# Fitting a nanobody to a SET domain methyltransferase

How does a binder grip a surface that is partly oily and partly polar? Our target, a SET domain-containing protein-lysine N-methyltransferase from Bacteroidota, mixes leucines, prolines and aromatic rings with histidines, charged groups and exposed backbone. Covering the oily parts sheds water favorably, but burying a polar group without a partner has a cost.

The binder is a 124-residue nanobody with three binding loops, CDR1 to CDR3. Every structure and binding outcome here is computed, with nothing measured in the lab.

Target sequence: MLHVPGLYIAPVREKGRGVFCGHDLQPGDTIELCPLLFIPGHQLPTIHQTVFHDYYFLWPGPQGAACIALGYGSLYNHDRDPNAEVIMDTEAGMLEIRCLQTISAGNEILIDYTGGGAPEAPIWFQEV

Starting nanobody: QVQLVESGGGLVQAGGSLRLSCAASRRNAVIYDAAWFRQAPGKEREFVAKILIVRSITTYGDSVKGRFTISRDKGKNTVYLQMDSLKPEDTAVYYCAAYMLVEEDGEYYWKDYWGQGTQVTVSS

Modelled complex:
Amino acid sequence: MLHVPGLYIAPVREKGRGVFCGHDLQPGDTIELCPLLFIPGHQLPTIHQTVFHDYYFLWPGPQGAACIALGYGSLYNHDRDPNAEVIMDTEAGMLEIRCLQTISAGNEILIDYTGGGAPEAPIWFQEV
Amino acid sequence: QVQLVESGGGLVQAGGSLRLSCAASRRNAVIYDAAWFRQAPGKEREFVAKILIVRSITTYGDSVKGRFTISRDKGKNTVYLQMDSLKPEDTAVYYCAAYMLVEEDGEYYWKDYWGQGTQVTVSS
Repeated sequence: MLHVPGLYIAPVREKGRGVFCGHDLQPGDTIELCPLLFIPGHQLPTIHQTVFHDYYFLWPGPQGAACIALGYGSLYNHDRDPNAEVIMDTEAGMLEIRCLQTISAGNEILIDYTGGGAPEAPIWFQEV
Repeated sequence: QVQLVESGGGLVQAGGSLRLSCAASRRNAVIYDAAWFRQAPGKEREFVAKILIVRSITTYGDSVKGRFTISRDKGKNTVYLQMDSLKPEDTAVYYCAAYMLVEEDGEYYWKDYWGQGTQVTVSS
């Protein structure tokens, strides 16, 4: 498992917690490579009865229907104008959080959960 | 075969309210991210509202913002569109769309599905 030094969790005002970095991040930096816990599709109705319903990613690969990303992976918060992106390596069964825009130290790292984070989510859903 | 089924459409006077529902036709289909679209005769399909499964994040089209509310039940099996302060311009066929997990031959797939539509008519 690989992540940049200085990742940390801190309170986000009135919204719980978020993921931050103590150092500046530049576009193209790999913020984190997350190992995954895969969830078989038949278990998803059960997951929806637990706290994990807010933390999984949809998964387009054969390893499972969804996954929980380890490390900080499932803890990043959402924004419509994200500064980081999710990249799913369906062959390796890994998830990368990659920097899209310069993120100054102490600013929250944010991703877009449209389509459950899956790169193969329907285009109509992503464009809205 | 899995289908999305809309219900709750009908005729209503301007200023009135309707609530549309959208449910999967089979229990083993899980509704995730979902949206409502509408189409009046001779017009292009218009985005109305969407709701993401993650933290129930919602987005609305400009023409309905403040008047319509998208939601889902706690079981996440049904998506609703509450339409208040209806105007004649809201007259259209309303379609539900969803990204769903479906099971075929022991394998699970993510697919997008569209309902058949429900007519909403707002009289002046």

Numbering runs sequentially along each chain and follows no antibody scheme. Each variant is built on and compared with the reference, the best design so far. Changes are always in the binder.

1. W110, in CDR3, rests against target L44, L58 and A65 and hydrogen bonds to the A65 backbone. Suppose someone swaps in W110L. Would that be a predicted upgrade for binding? Result: no, more of a wash, so W110 stays. Leucine keeps only target L58, and binder L101 loses target G41. The large ring and its hydrogen bond appear dispensable here.

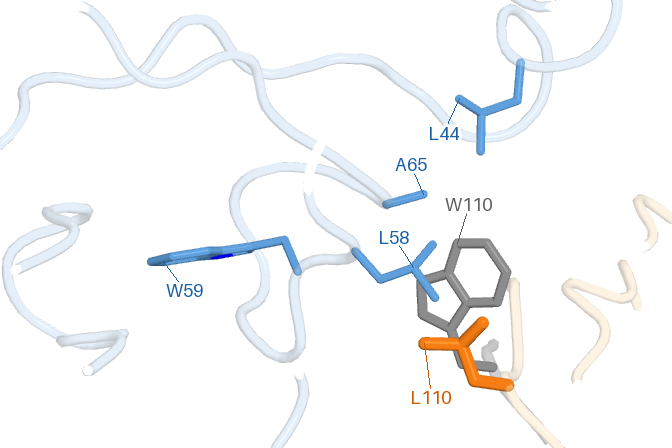
W110L beside target L44, L58, W59 and A65, with the old side chain gray, the new one orange and target residues blue. The close-ups each come from a single predicted structure, whose polar contacts are dashed; the text goes by what most predictions agree on, which may be fewer bonds.

2. V54, in CDR2, leans on target Y113. Is V54T a gain or a loss for predicted binding? Result: seemingly a loss, and it is dropped. The variant has no reliable modelled placement on the target. Threonine has valine's shape with a hydroxyl in place of a methyl, so the likely trouble is polarity beside the aromatic ring.

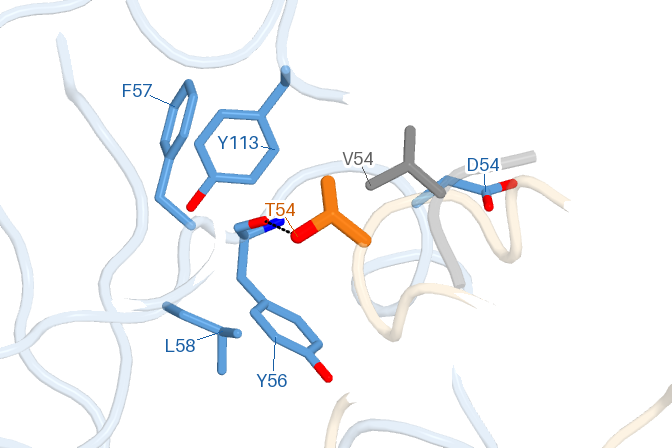
V54T with target D54, Y56, L58 and Y113.

3. R55, in CDR2, hydrogen bonds to target N77 and, through its backbone, to target D54. Y108, in CDR3, covers target G41 and H42. Does R55S with Y108F improve predicted binding? Result: no, a large regression, and both are dropped. No trustworthy arrangement of the complex emerges. Serine lacks arginine's reach and charge, and phenylalanine lacks the hydroxyl, but this variant cannot separate their effects.

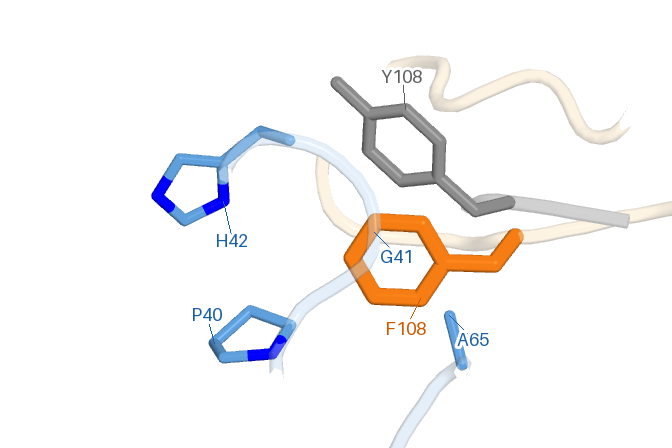
Y108F with target P40, G41, H42 and A65.

4. A97, at the base of CDR3, touches target W124. Say we engineer in A97P. Gain, loss, or no real change in predicted binding? Result: no real change, so A97 stays. Proline still meets target W124, while contacts elsewhere reshuffle: binder Y32, for example, trades target Y56 for L44. Either compact, nonpolar residue seems to serve.

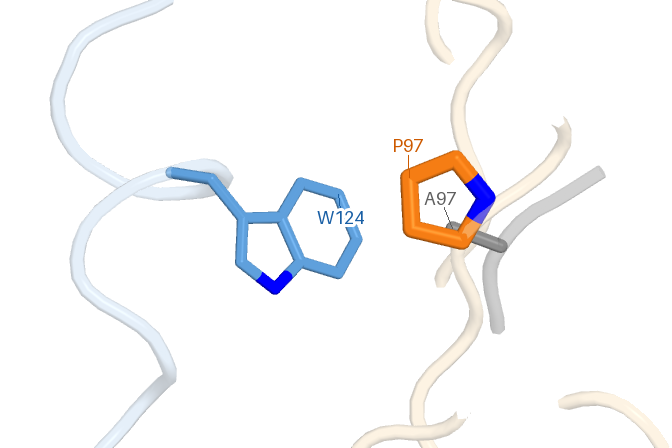
A97P with target W124.

5. Back in CDR2, V54 sits against target Y113. What happens to predicted binding with V54P? Result: it likely goes up, and this becomes the reference. Proline keeps the Y113 contact. Binder V30 reaches target L44, binder L52 reaches target H78, and binder Y32 hydrogen bonds to the target's Y56 backbone. Proline stays nonpolar, unlike threonine, and its ring may hold the loop in a useful shape.

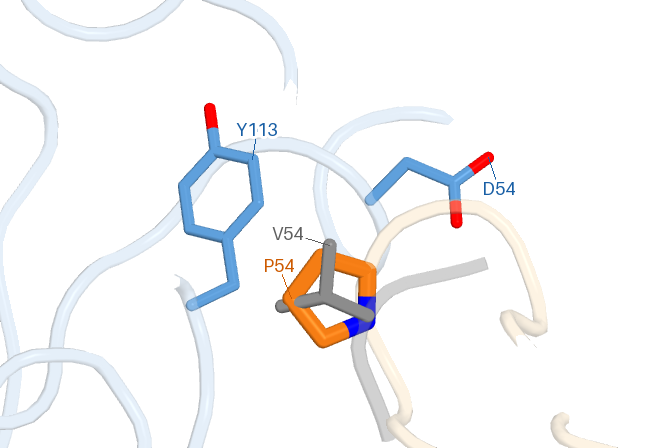
V54P with target D54 and Y113.

6. T59, in CDR2, only grazes target R80. Would swapping in T59Q be a predicted upgrade? Result: no, about even, and T59 stays. Glutamine brushes target R80 and V128, and binder I53 and R72 pick up target H53. A position on the rim probably stays wet enough to accept either polar side chain.

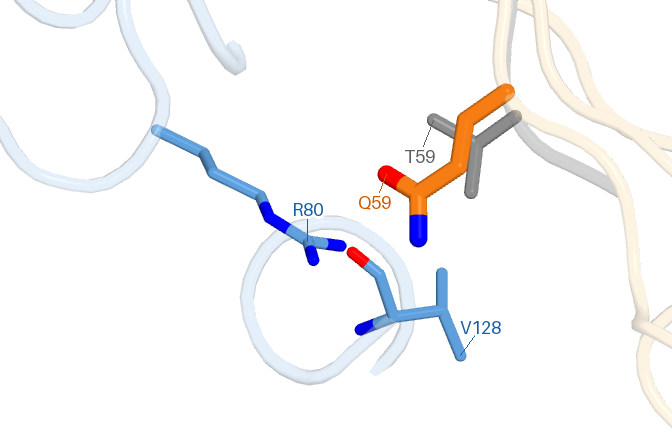
T59Q with target R80 and V128.

7. In the reference, R55 lies against target Y55, hydrogen bonds to the target's Y76 backbone and bonds through its own backbone to target D54. Is R55V a gain or a loss for predicted binding? Result: seemingly a heavy loss, so R55 stays. The modelled binder finds no dependable position. Valine, like serine earlier, is short and uncharged, which suggests that arginine's reach or charge matters.

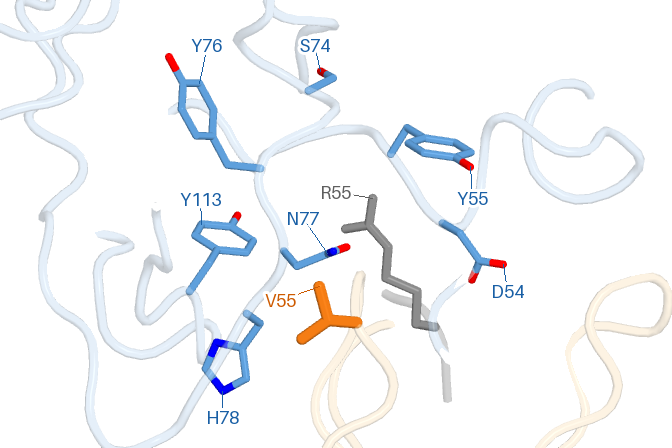
R55V with target D54, Y55, Y76, N77 and H78.

8. A29, in CDR1, has no lasting contact with the target. Does A29V improve predicted binding? Result: yes, an improvement, and it is the new reference. Valine makes no steady contact either. In CDR2, P54 and R55 settle against target D54 and I57 against target Y113, while R55 lets go of target Y55 and Y76, and L52 of target H78. The effect looks indirect, perhaps through loop shape; the contacts alone do not explain it.

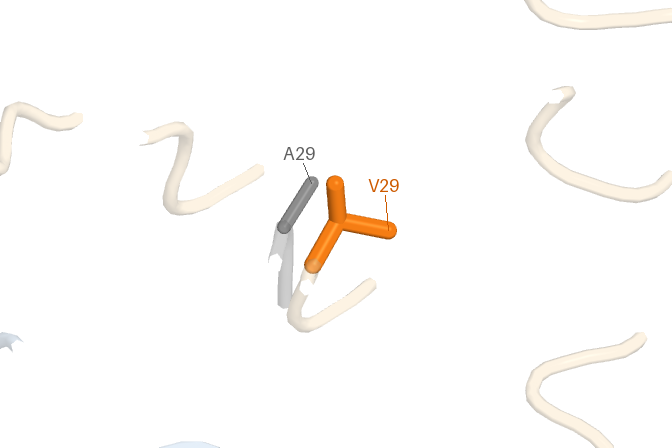
A29V, with no target residue close enough to draw.

9. Y32, in CDR1, spans target Y56, L58 and G116, while I57, in CDR2, meets target H78 and Y113. Say we engineer in Y32T and I57N. Gain, loss, or no real change in predicted binding? Result: loss, and neither is kept. T32 holds only target L58. N57 adds a hydrogen bond to target H78 but leaves Y113, and binder D33 loses its bond to the target's G115 backbone. Reduced nonpolar coverage at either position could be responsible.

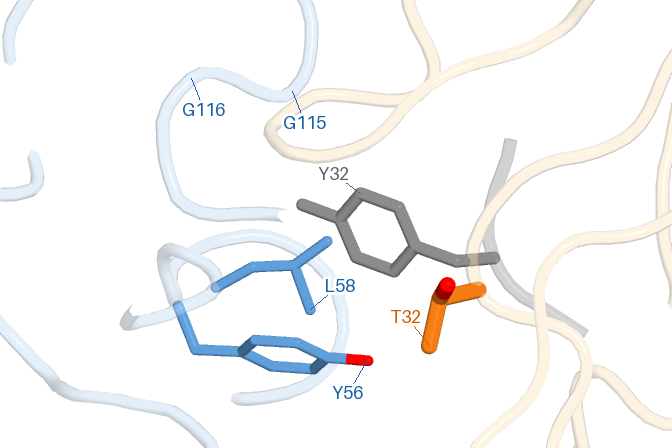
Y32T with target Y56, L58, G115 and G116.

10. L52, in CDR2, nestles against target Y113 and T114. What happens to predicted binding with L52Y? Result: it likely goes down, so L52 stays. Tyrosine keeps only T114 and the binder shifts, pulling its Y32 off target G116 and its D33 off target G115 and F125. The ring is probably too bulky for this spot, and new contacts elsewhere do not make up for it.

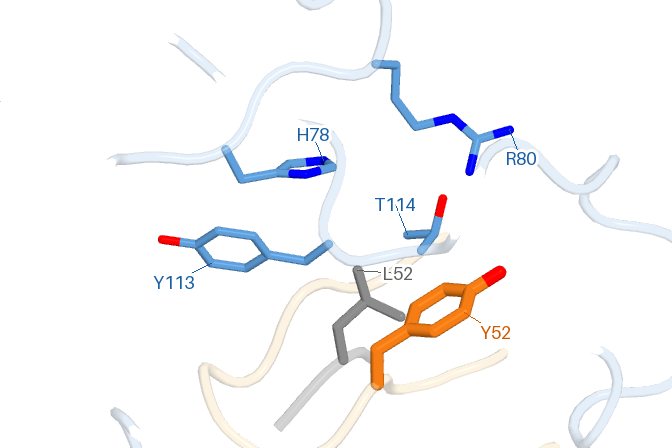
L52Y with target H78, R80, Y113 and T114.

11. I57 bridges target H78 and Y113. Suppose someone swaps in I57W. Would that be a predicted upgrade? Result: no, a downgrade, and it is discarded. Tryptophan touches H78 but misses Y113, and binder K50 loses its hold on target V128. Asparagine also missed Y113, so isoleucine's moderate size and branched, nonpolar shape may be what lets it reach both rings.

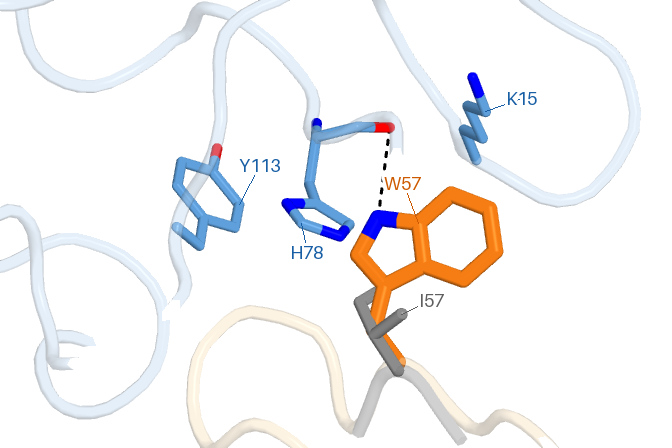
I57W with target K15, H78 and Y113.

12. A34, in CDR1, makes no steady target contact, and I53, in CDR2, touches target H48. Is A34S with I53T a gain or a loss for predicted binding? Result: seemingly a gain, and both enter the reference. S34 remains out of steady contact, while T53 rests against target H53 instead of H48. A smaller, polar residue may suit this histidine-rich patch, or serine may adjust CDR1; the credit cannot be divided.

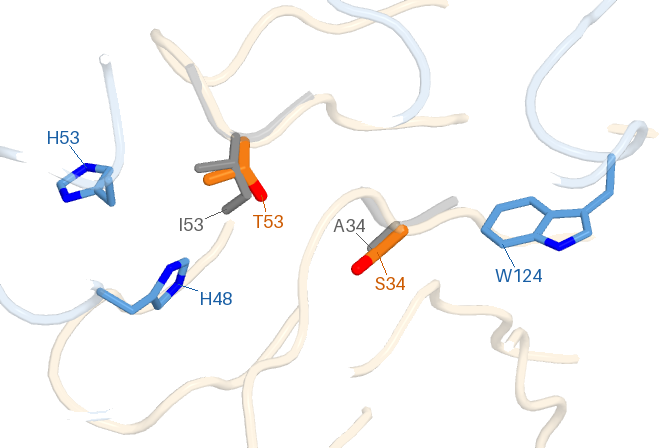
I53T and A34S with target H48, H53 and W124.

13. V30, in CDR1, fits against target L44, P45 and H48. D112, in CDR3, meets target P122 and W124. Does V30A with D112L improve predicted binding? Result: no, a large regression, and the pair is dropped. The binder shifts, leaving A30 just brushing target H48 and L112 just brushing target I123. Binder D33 also loses target G115 and F125. Either change might have unseated the interface.

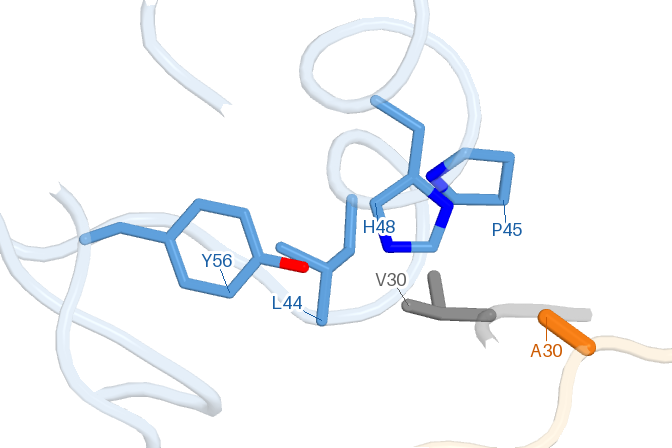
V30A with target L44, P45, H48 and Y56.

14. Say we engineer in only D112L, replacing the aspartate beside target P122 and W124. Gain, loss, or no real change in predicted binding? Result: loss, so D112 stays. Leucine touches the same residues, while binder P54 loses target D54 and binder R55 finds other partners. An oily side chain looks natural beside these rings, and the contacts do not explain the decline. Aspartate may help support CDR3.

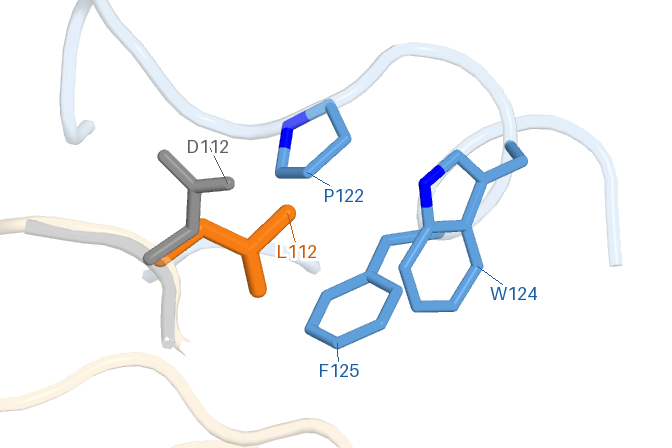
D112L with target P122, W124 and F125.

15. V30A alone shortens the side chain facing target L44, P45 and H48. What happens to predicted binding? Result: it likely goes down sharply, so V30 stays. Alanine retains only H48, and binder I57 and P54 lose target Y113 and D54, respectively. Valine's methyl groups probably anchor CDR1 against this helix. Removing them is enough for a large predicted loss even with D112 intact.

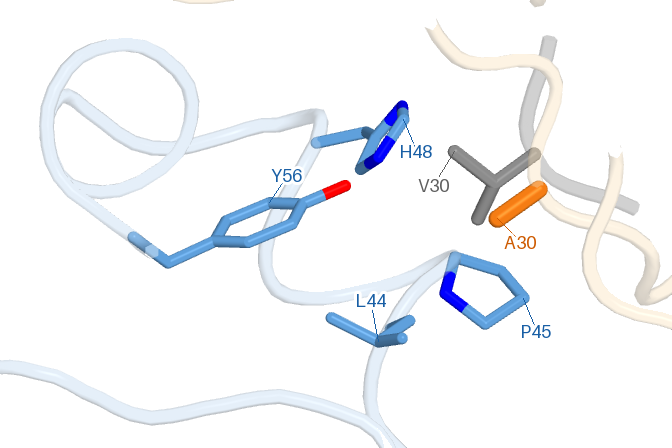
V30A on its own, with target L44, P45, H48 and Y56.

16. A35, in CDR1, sits against target W124. Would swapping in A35L be a predicted upgrade? Result: no, a downgrade, and A35 stays. Leucine keeps W124 and adds target F125, yet the extra contact does not pay. Binder F37, A97 and W114 already surround target W124, so alanine may leave room that the ring needs.

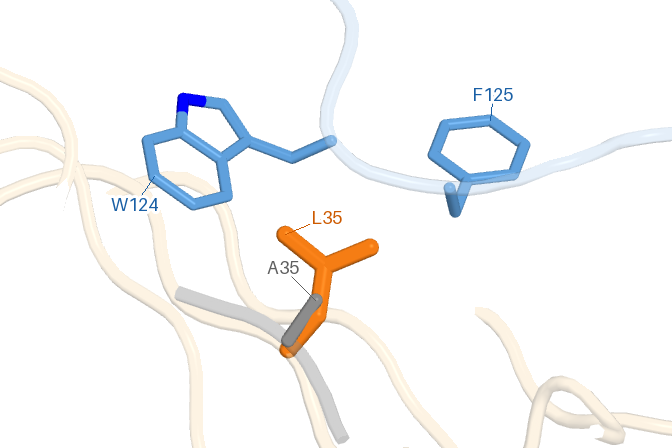
A35L with target W124 and F125.

17. Y32 lies across target Y56, L58 and G116, and Y99, in CDR3, across target L58, P122 and F125. Is Y32F with Y99W a gain or a loss for predicted binding? Result: seemingly a large loss, and both tyrosines stay. F32 lets go of target G116, W99 trades target L58 for E120 and A121, and binder D33 loses its bond to target G115. The missing hydroxyls or the larger ring could be responsible; neither change is isolated.

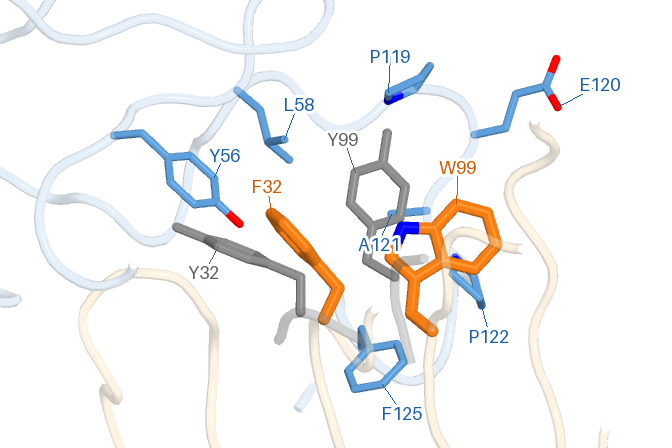
Y99W and Y32F with target Y56, L58, E120, A121, P122 and F125.

18. D33, in CDR1, hydrogen bonds to the target's G115 backbone and touches target F125. Does D33M improve predicted binding? Result: no, it is neither better nor worse, so D33 stays. Methionine gives up the bond but lies against target W124 and F125. Nonpolar contact may offset the loss, which suggests that this bond, though missing from several weaker designs, is replaceable.

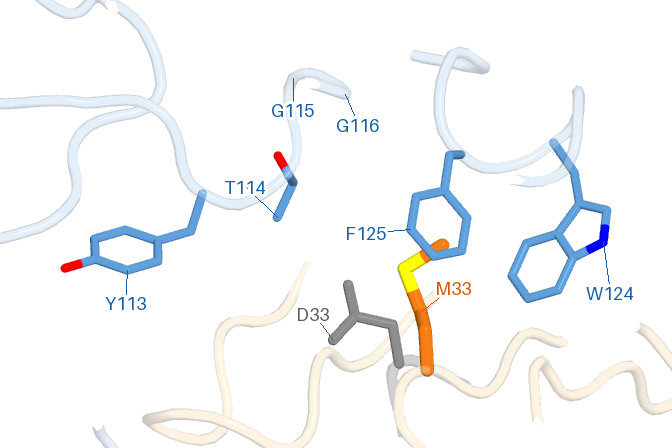
D33M with target G115, G116, W124 and F125.

The best design overall is variant 12, which carries A29V, A34S, I53T and V54P. It is predicted to bind far better than the starting nanobody, with moderate confidence in the modelled interface.

Final nanobody: QVQLVESGGGLVQAGGSLRLSCAASRRNVVIYDSAWFRQAPGKEREFVAKILTPRSITTYGDSVKGRFTISRDKGKNTVYLQMDSLKPEDTAVYYCAAYMLVEEDGEYYWKDYWGQGTQVTVSS

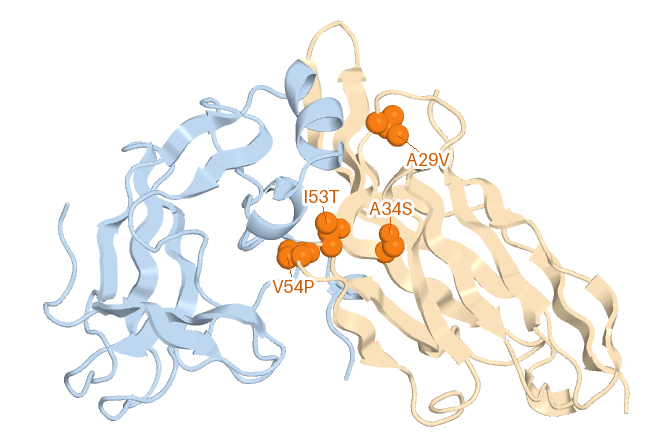
The whole final complex, with the target pale blue, the binder pale orange and side chains that differ from the start as orange spheres.

So what does this target want? The predictions favor closely fitted nonpolar side chains: binder V30 against target L44, P45 and H48, and binder L52, P54 and I57 around target Y113. Target W124 is cradled by binder A35, F37, A97, D112 and W114, with a small residue preferred at 35 and aspartate over leucine at 112.

They also favor a long, charged arginine at binder position 55 and tyrosines at 32 and 99 over target L58, although the tyrosines were only changed in pairs. Binder V29 appears to help without steady contact, and S34 and T53 are supported together. Binder positions 33, 59, 97 and 110 each tolerate the substitute tried.

The changes to avoid, as modelled, are shortening binder V30 or R55, putting a polar threonine at 54, and adding bulk at 35, 52 or 57. On this surface, a side chain's fit appears to matter more than how much of the target it can touch.